# Side-chain preferences of a minibinder against a tetratricopeptide repeat protein

A phenylalanine in the N-terminal loop of the target, a tetratricopeptide repeat protein from Desulfovibrionaceae, presents its ring beside a helical surface of aliphatic and charged side chains. A 68-residue minibinder is modelled against this site and mutated step by step. All structures and effects on binding are computed, not measured.

Target sequence: MFSDSDISLLLDVANAACHKGHVADARSIYEGVLAVRPGFAPARLGQALSHAVVNEFAEAERIINEEVLAEAPEDTDAKALLGLTYFLAGRDEEARDVLRPVAEGDTPAAYVARGLLEGIR

Starting binder sequence: MTKEHALKAFQSIREVAIESDDLEPIVKPHDGARSFVQSIYESGEIDGAEPLEEADALKREIEEKRNQ

The predicted pose of the binder on its target:
């Protein structure tokens, strides 16, 4: 019986591992979360992040587009991560196109999107 | 990540393990979290072994339950 707060703590650890470059550890955690919460978007986005931080941009895009945005087209966290993926891949115009609508909104992802857009100019 | 945050993560996994009949979904997140926390302990980012002690105690409980 995993509560929402249990999942949130596990994702915090996995995301920290990603930022430190410990992608295998992060992926083990994300896979465990998905085993108990199939299709859980925050964990799928974590998997995409784990690929983006090691320059596996095509796989990150695939997960974001096909496993998250296909079911939740308006997920602003997914769009922000897609924009980050494009930015890291050097695809500035594509990053700008996906980030601009997010930056104009009032979700938490808008703050991230605005910061990324400032760095693209 | 703080020592307290890492300790809370293992305590959360323990609470789920106590309430669960099937422990297989818990093994992967536990092992991944322990591996990461060990690396930041060895690098000095956290200065105490309390989270690893909690993770090791939990792993023993998981293994004992699986062997029943």
């Amino acid at each position: 019986m995993f509560s929402d707060s249990d999942i949130s703590l596990l994702l915090d650890v996995a995301n920290a591992a990603c930022h430190k470059g410990h992608v295998a550890d992060a992926r083990s955690i994300y896979e465990g979360v998905l085993a108990v919460r199939p299709g859980f978007a925050p964990a799928r986005l974590g998997q995409a992040l784990s690929h983006a931080v090691v320059n596996e941009f095509a796989e990150a895009e695939r997960i974001i587009n096909e496993e998250v945005l296909a079911e939740a087209p308006e997920d602003t966290d997914a769009k922000a991560l897609l924009g980050l993926t494009y930015f890291l891949a050097g695809r500035d115009e594509e990053a700008r196109d996906v980030l601009r609508p997010v930056a104009e909104g009032d979700t938490p992802a808008a703050y991230v999107a605005r910061g990324l857009l400032e760095g693209i100019r | 990540m703080t020592k307290e945050h890492a300790l809370k993560a293992f305590q959360s996994i323990r609470e789920v393990a106590i309430e669960s009949d099937d422990l297989e979904p818990i093994v992967k997140p536990h092992d991944g979290a322990r591996s990461f926390v060990q690396s930041i302990y060895e690098s000095g980012e956290i200065d105490g072994a309390e989270p690893l002690e909690e993770a090791d105690a939990l792993k023993r409980e998981i293994e004992e339950k699986r062997n029943q």

The binder's first helix lies against that phenylalanine, F2, and target M1, D6 and L10. Its second helix runs from target V36 past E31 and D25 towards K20. Each variant is compared with the baseline, the best design up to that point, and mutations carry forward only when the variant becomes the new baseline.

## The first helix and the chain termini

Step 1 makes V16A in the binder's first helix, and predicted affinity is lower. V16 rests against target M1 and F2, whereas the alanine variant cannot be placed on the target with confidence. The two methyl groups that alanine lacks are probably needed to reach these nonpolar side chains.

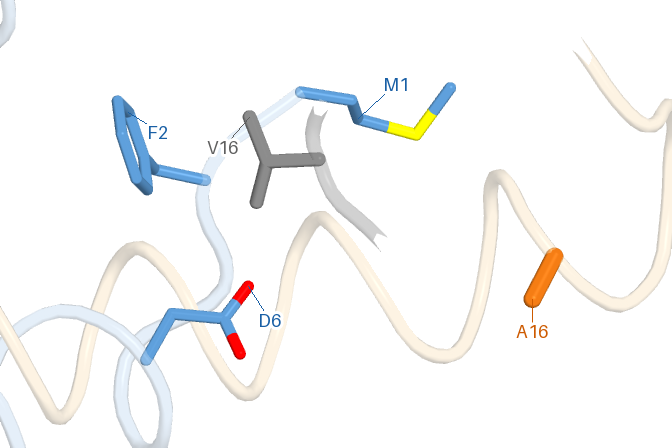
V16A overlaid on the earlier pose, with the old side chain in gray, the new one in orange and target M1, F2 and D6 in blue. Each close-up shows one of several predicted models, with close polar atoms joined by dashes; the text counts only contacts that most of the models share.

In step 2, M1V at the binder's N-terminus gives a poorer predicted binder. The methionine reaches from its loop to target V13, and with valine no reliable complex emerges. A short, branched side chain may be unable to span the same distance.

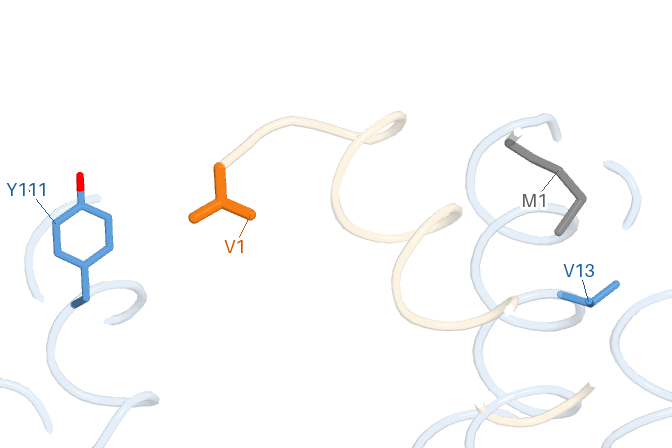
M1V overlaid on the earlier pose, beside target V13 and Y111.

## The second helix and its surroundings

With I40E in the second helix, step 3 improves predicted binding. The isoleucine has no consistent partner on the target, while the glutamate forms a salt bridge with target K20. Elsewhere, binder K8 comes to rest on target L9. The new charge pair is the likely source of the gain, and E40 enters the baseline.

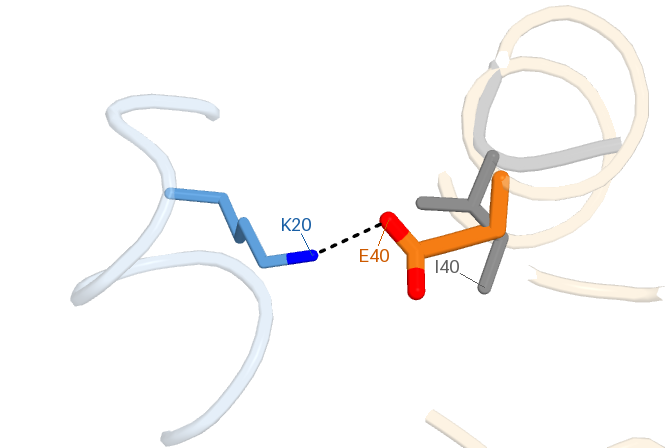
I40E beside target K20.

Step 4 combines V16G in the first helix with G32L in the second, and predicted binding is reduced. Binder L32 packs against target D25, S28 and I29, which the glycine only grazes, but G16 keeps just a faint contact with target F2 and D6. Although binder M1 and H5 gain contacts with target D12, the second helix loses its salt bridge to target E31 and its hydrogen bonds to D25. Either the missing valine or displacement by the leucine could be responsible.

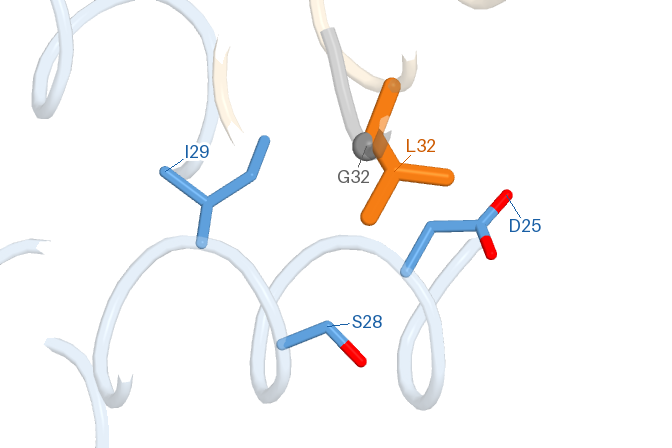
G32L with target D25, S28 and I29.

Predicted affinity is far lower after F36W, the second-helix mutation of step 5. Binder F36 sits among target A16, A17, K20, H22 and D25, with a backbone hydrogen bond to D25. The tryptophan variant has no dependable pose, which suggests that a fused ring is too large for this pocket.

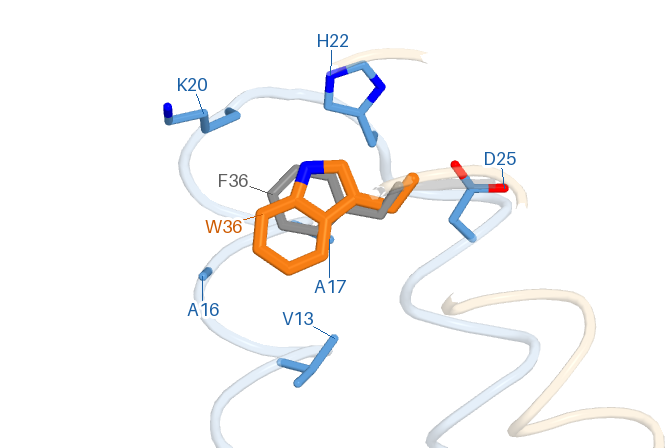
F36W among target V13, A16, A17, K20, H22 and D25.

Step 6 pairs S12D in the first helix with A33I in the second and yields a better predicted binder. Where the alanine scarcely reaches target V13 and I29, the isoleucine packs against both. Binder F36 also gains target V13, and binder I13 shifts from target L10 to F2. At position 12, a hydrogen bond to target D6 gives way to two neighbouring negative charges. Chemistry points to the isoleucine as the helpful mutation, though this step alone cannot separate them. Both are carried forward.

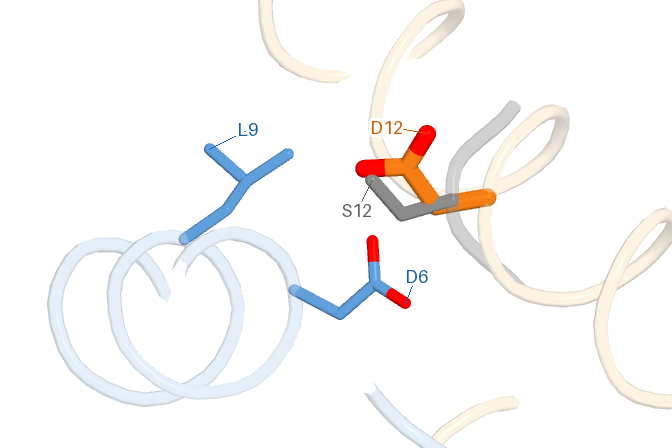
S12D beside target D6 and L9.

In step 7, I13M in the first helix accompanies F36W, and predicted binding is greatly reduced. The baseline holds I13 against target F2 and F36 in its pocket, but the placement of the variant is uncertain. Since F36W has a similar effect alone, the tryptophan is probably sufficient to explain the loss.

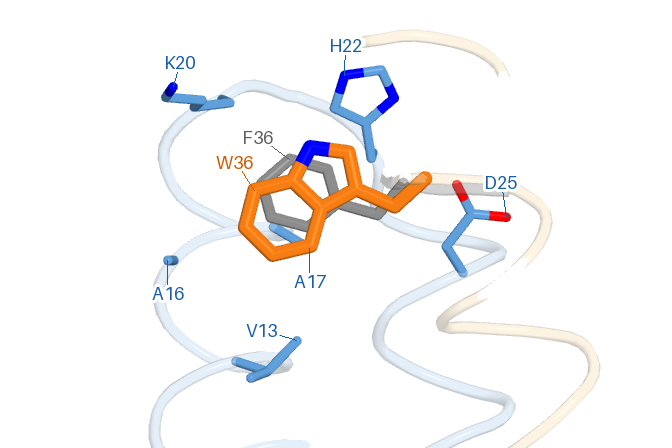
F36W in the double mutant, with target V13, A16, A17, K20, H22 and D25.

I33R and F36V together make step 8 a much poorer predicted binder. Both original residues touch target V13, and no trustworthy pose remains without them. Arginine would bring a charge to the nonpolar patch at target V13 and I29, while valine would leave much of the ring's pocket empty. Their shares of the loss are unresolved.

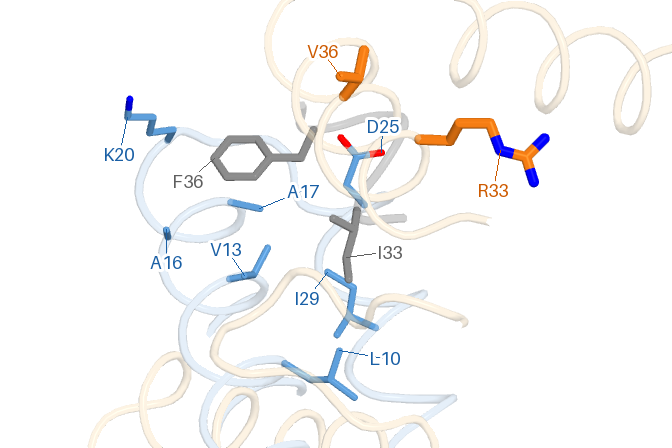
F36V and I33R overlaid on the earlier pose, with target L10, V13, A16, A17, K20, D25 and I29.

Step 9 makes the reversion I33A while keeping binder D12, and predicted affinity is much lower. Alanine again only brushes target V13 and I29, binder F36 loses V13, and binder I13 returns from target F2 to L10. This isolates the value of the isoleucine and implies that it accounts for the gain in step 6, with S12D adding little or even imposing a cost.

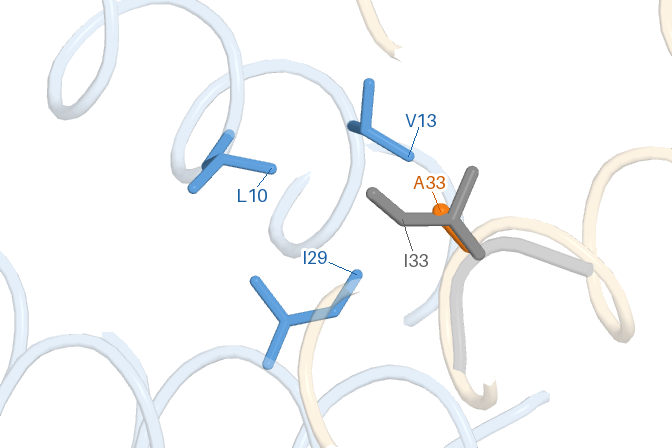
I33A with target L10, V13 and I29.

## The surface around target F2

Step 10 introduces P29L in the second helix, and predicted binding is greatly improved. In the baseline the proline packs only against target G32, whereas leucine also reaches target F2, L10 and I29. Elsewhere, binder H5 meets target L9, binder K8 forms a salt bridge with target D6, and binder P25 meets target A35. Leucine plausibly fills a hydrophobic hollow, and it restores a backbone NH that may steady the helix. This variant becomes the baseline.

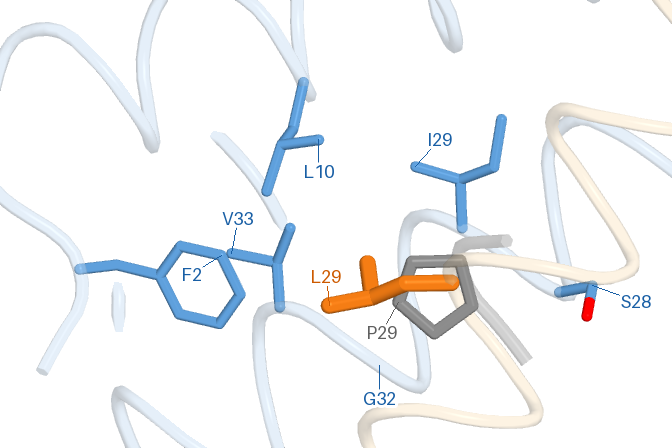
P29L among target F2, L10, S28, I29, G32 and V33.

The adjacent mutations K28Q and L29Y give a far poorer predicted binder in step 11. Binder K28 has a salt bridge to target E31 and a backbone hydrogen bond to S28, and L29 occupies the hollow beside it. The variant finds no convincing arrangement on the target. Glutamine lacks the charge and tyrosine may be too bulky, so either could contribute.

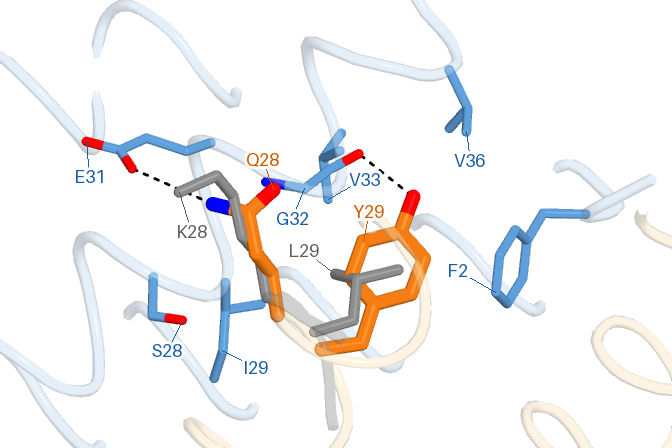
L29Y and K28Q with target F2, S28, I29, E31, G32, V33 and V36.

With V16W in step 12, predicted affinity is far lower. Tryptophan keeps the valine's contact with target F2 but not with M1. Binder I13 and I26 both lose F2, and binder P25 loses target V36, as though the large ring pushes its neighbours away. Taken with the alanine and glycine variants, this suggests that position 16 suits a side chain of about valine's size.

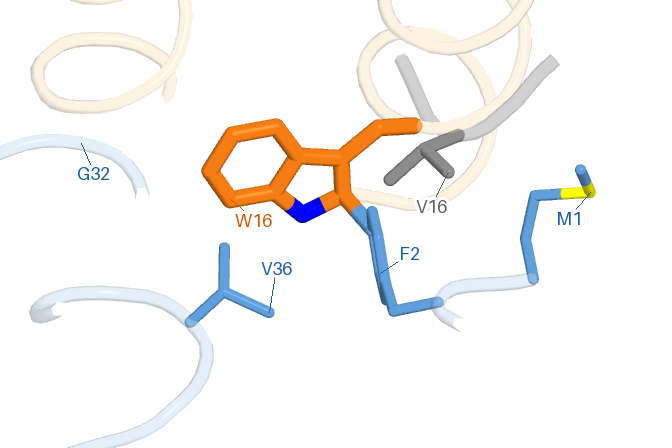
V16W with target M1, F2, G32 and V36.

Step 13 makes I13Y, and predicted binding is sharply reduced. The isoleucine lies against target F2, while tyrosine makes no lasting target contact. Binder D12 and E40 gain some packing, but the contacts of binder H5 with target L9 and of binder K8 with target D6 disappear, as does the backbone hydrogen bond of binder K28. The rigid ring seems to fit poorly and unsettle the first helix.

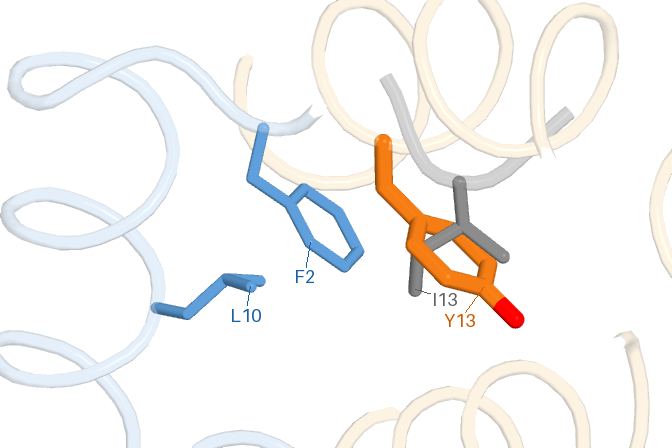
I13Y beside target F2 and L10.

## The pocket between target V13 and D25

In step 14, L29M with F36Y produces a much poorer predicted binder. Methionine retains target L10, I29 and G32 but gives up F2. Tyrosine stays in the pocket yet loses both the packing and the backbone hydrogen bond with target D25. The first helix also rearranges, with I13 moving from target F2 to L10 and V16 from target M1 to V36. The added hydroxyl may shift the ring, although the loss cannot be assigned to one mutation.

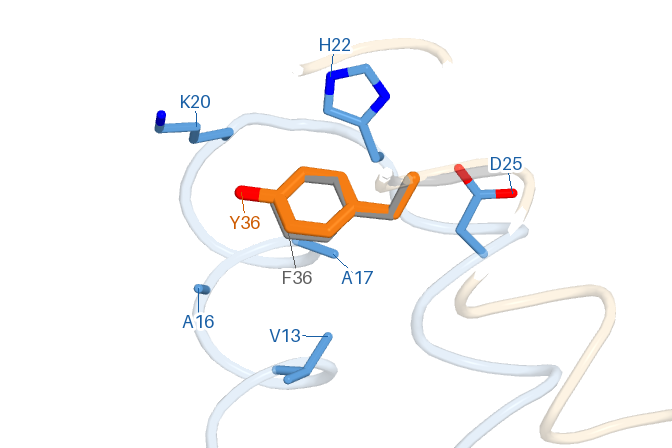
F36Y among target V13, A16, A17, K20, H22 and D25.

F36M on its own, in step 15, leaves predicted affinity much lower. Methionine touches target V13, D25 and I29, but abandons A16, A17, K20 and H22 along with the backbone hydrogen bond. New polar links, from binder S39 to target D25 and binder E45 to target K20, do not compensate. The pocket appears to select for the flat shape of a phenyl ring as well as for hydrophobicity.

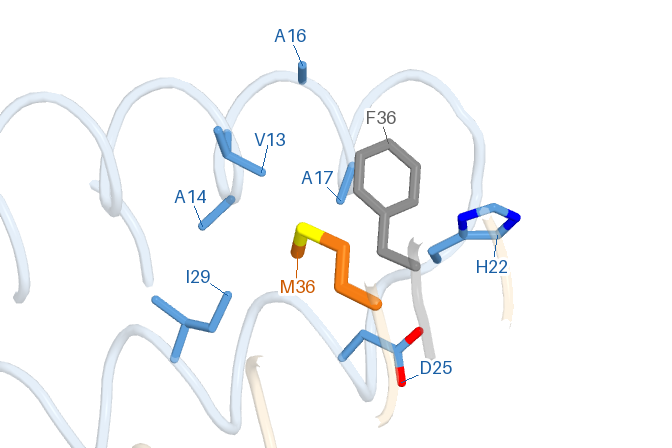
F36M with target V13, A14, A16, A17, H22, D25 and I29.

## The acidic margins at target E31 and D6

Step 16 combines I13M with K28R, and predicted binding is essentially unchanged. Methionine lies against target F2 as isoleucine does, though binder I26 loses that contact. Arginine preserves the salt bridge to target E31 and trades the backbone hydrogen bond for packing against S28, E31 and G32. Both mutations conserve the original chemistry, which probably explains why the pair is tolerated. The baseline retains I13 and K28.

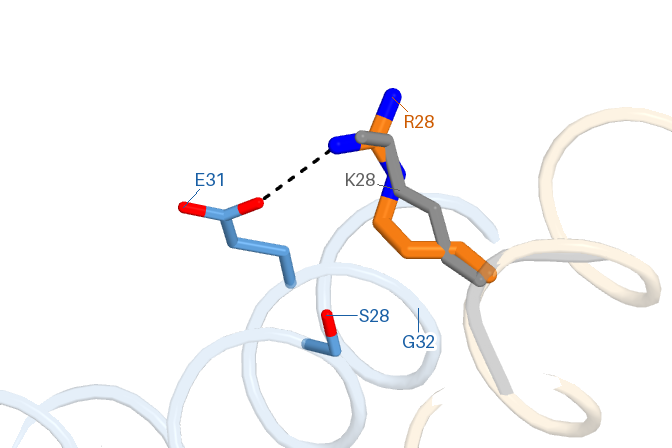
K28R beside target S28, E31 and G32.

After D12W in step 17, predicted binding is strongly reduced. Binder D12 packs against target D6 despite their shared charge, and the tryptophan variant cannot be reliably positioned. Any relief of repulsion seems outweighed by bulk, since the small serine and aspartate are both accommodated here.

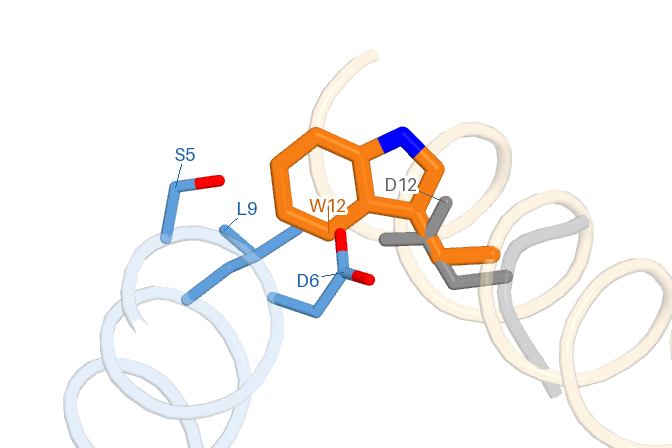
D12W with target S5, D6 and L9.

Step 18 places A9W in the first helix and gives a far poorer predicted binder. Alanine only skims target L9 and L10, whereas tryptophan packs against both, reaches F2 and hydrogen bonds to D6. Binder H5 and D12 gain hydrogen bonds too, but binder M1 leaves target V13, and binder H5 and K8 leave target L9. The contacts do not clearly explain so large a loss, though the ring may wedge the helix out of position.

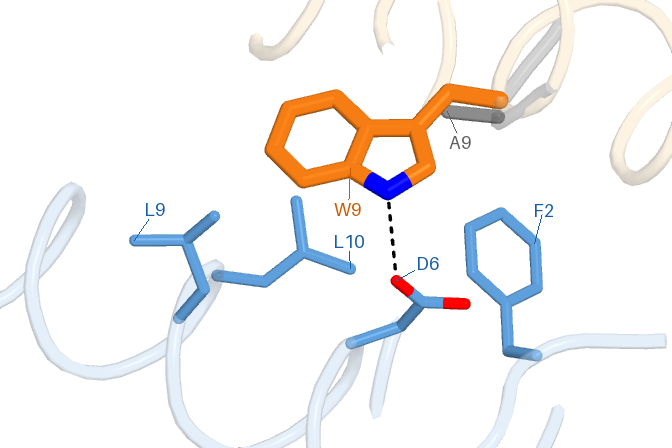
A9W with target F2, D6, L9 and L10, the old binder overlaid on the new pose.

With K28M and L29G in step 19, predicted affinity is far lower. No well-defined complex is obtained. Methionine cannot replace the lysine's salt bridge to target E31, and glycine has no side chain to offer target F2, L10, I29 or G32 and tends to loosen a helix. Both may matter, but their effects are not separated.

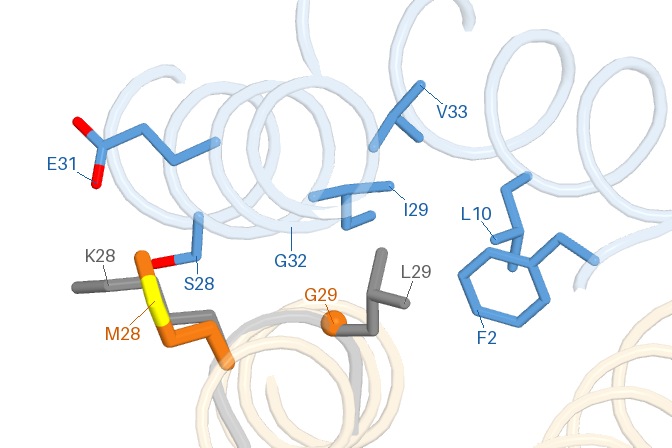
L29G and K28M with target F2, L10, S28, I29, E31, G32 and V33.

## The interface as a whole

The best design is that of step 10, which carries S12D, P29L, A33I and I40E. It is a far better predicted binder than the starting design, and its interface is modelled with confidence.

Final binder sequence: MTKEHALKAFQDIREVAIESDDLEPIVKLHDGIRSFVQSEYESGEIDGAEPLEEADALKREIEEKRNQ

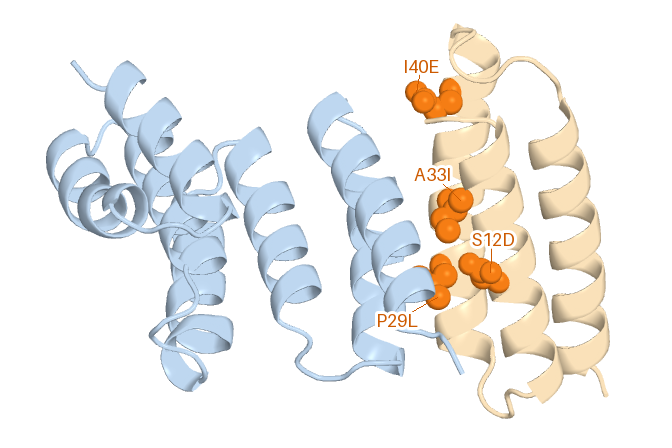
The final complex, with the target in pale blue, the binder in pale orange and the side chains that differ from the start as orange spheres.

The predictions favor a hydrophobic ridge along the binder's second helix. Leucine at position 29 covers target F2, L10, I29 and G32, isoleucine at 33 covers target V13 and I29, and phenylalanine at 36 fills the pocket between target V13 and D25. Complementary charges flank this ridge, with glutamate at 40 facing target K20 and lysine, or probably arginine, at 28 facing target E31. Binder S35 and the backbone link of F36 supply hydrogen bonds to target D25.

Along the first helix the predictions favor modest side chains: valine at 16 and isoleucine, or perhaps methionine, at 13 against target F2, with small residues at 9 and 12. The aspartate at 12 has no demonstrated benefit of its own. At the binder's N-terminus, methionine is preferred to valine for reaching target V13.

The predictions disfavor large aromatics at binder positions 9, 12, 13 and 16, alanine at 16 or 33, proline at 29, and every tested replacement of F36. Against this target, higher predicted affinity goes with side chains that fit the available space while leaving their neighbours' principal contacts intact.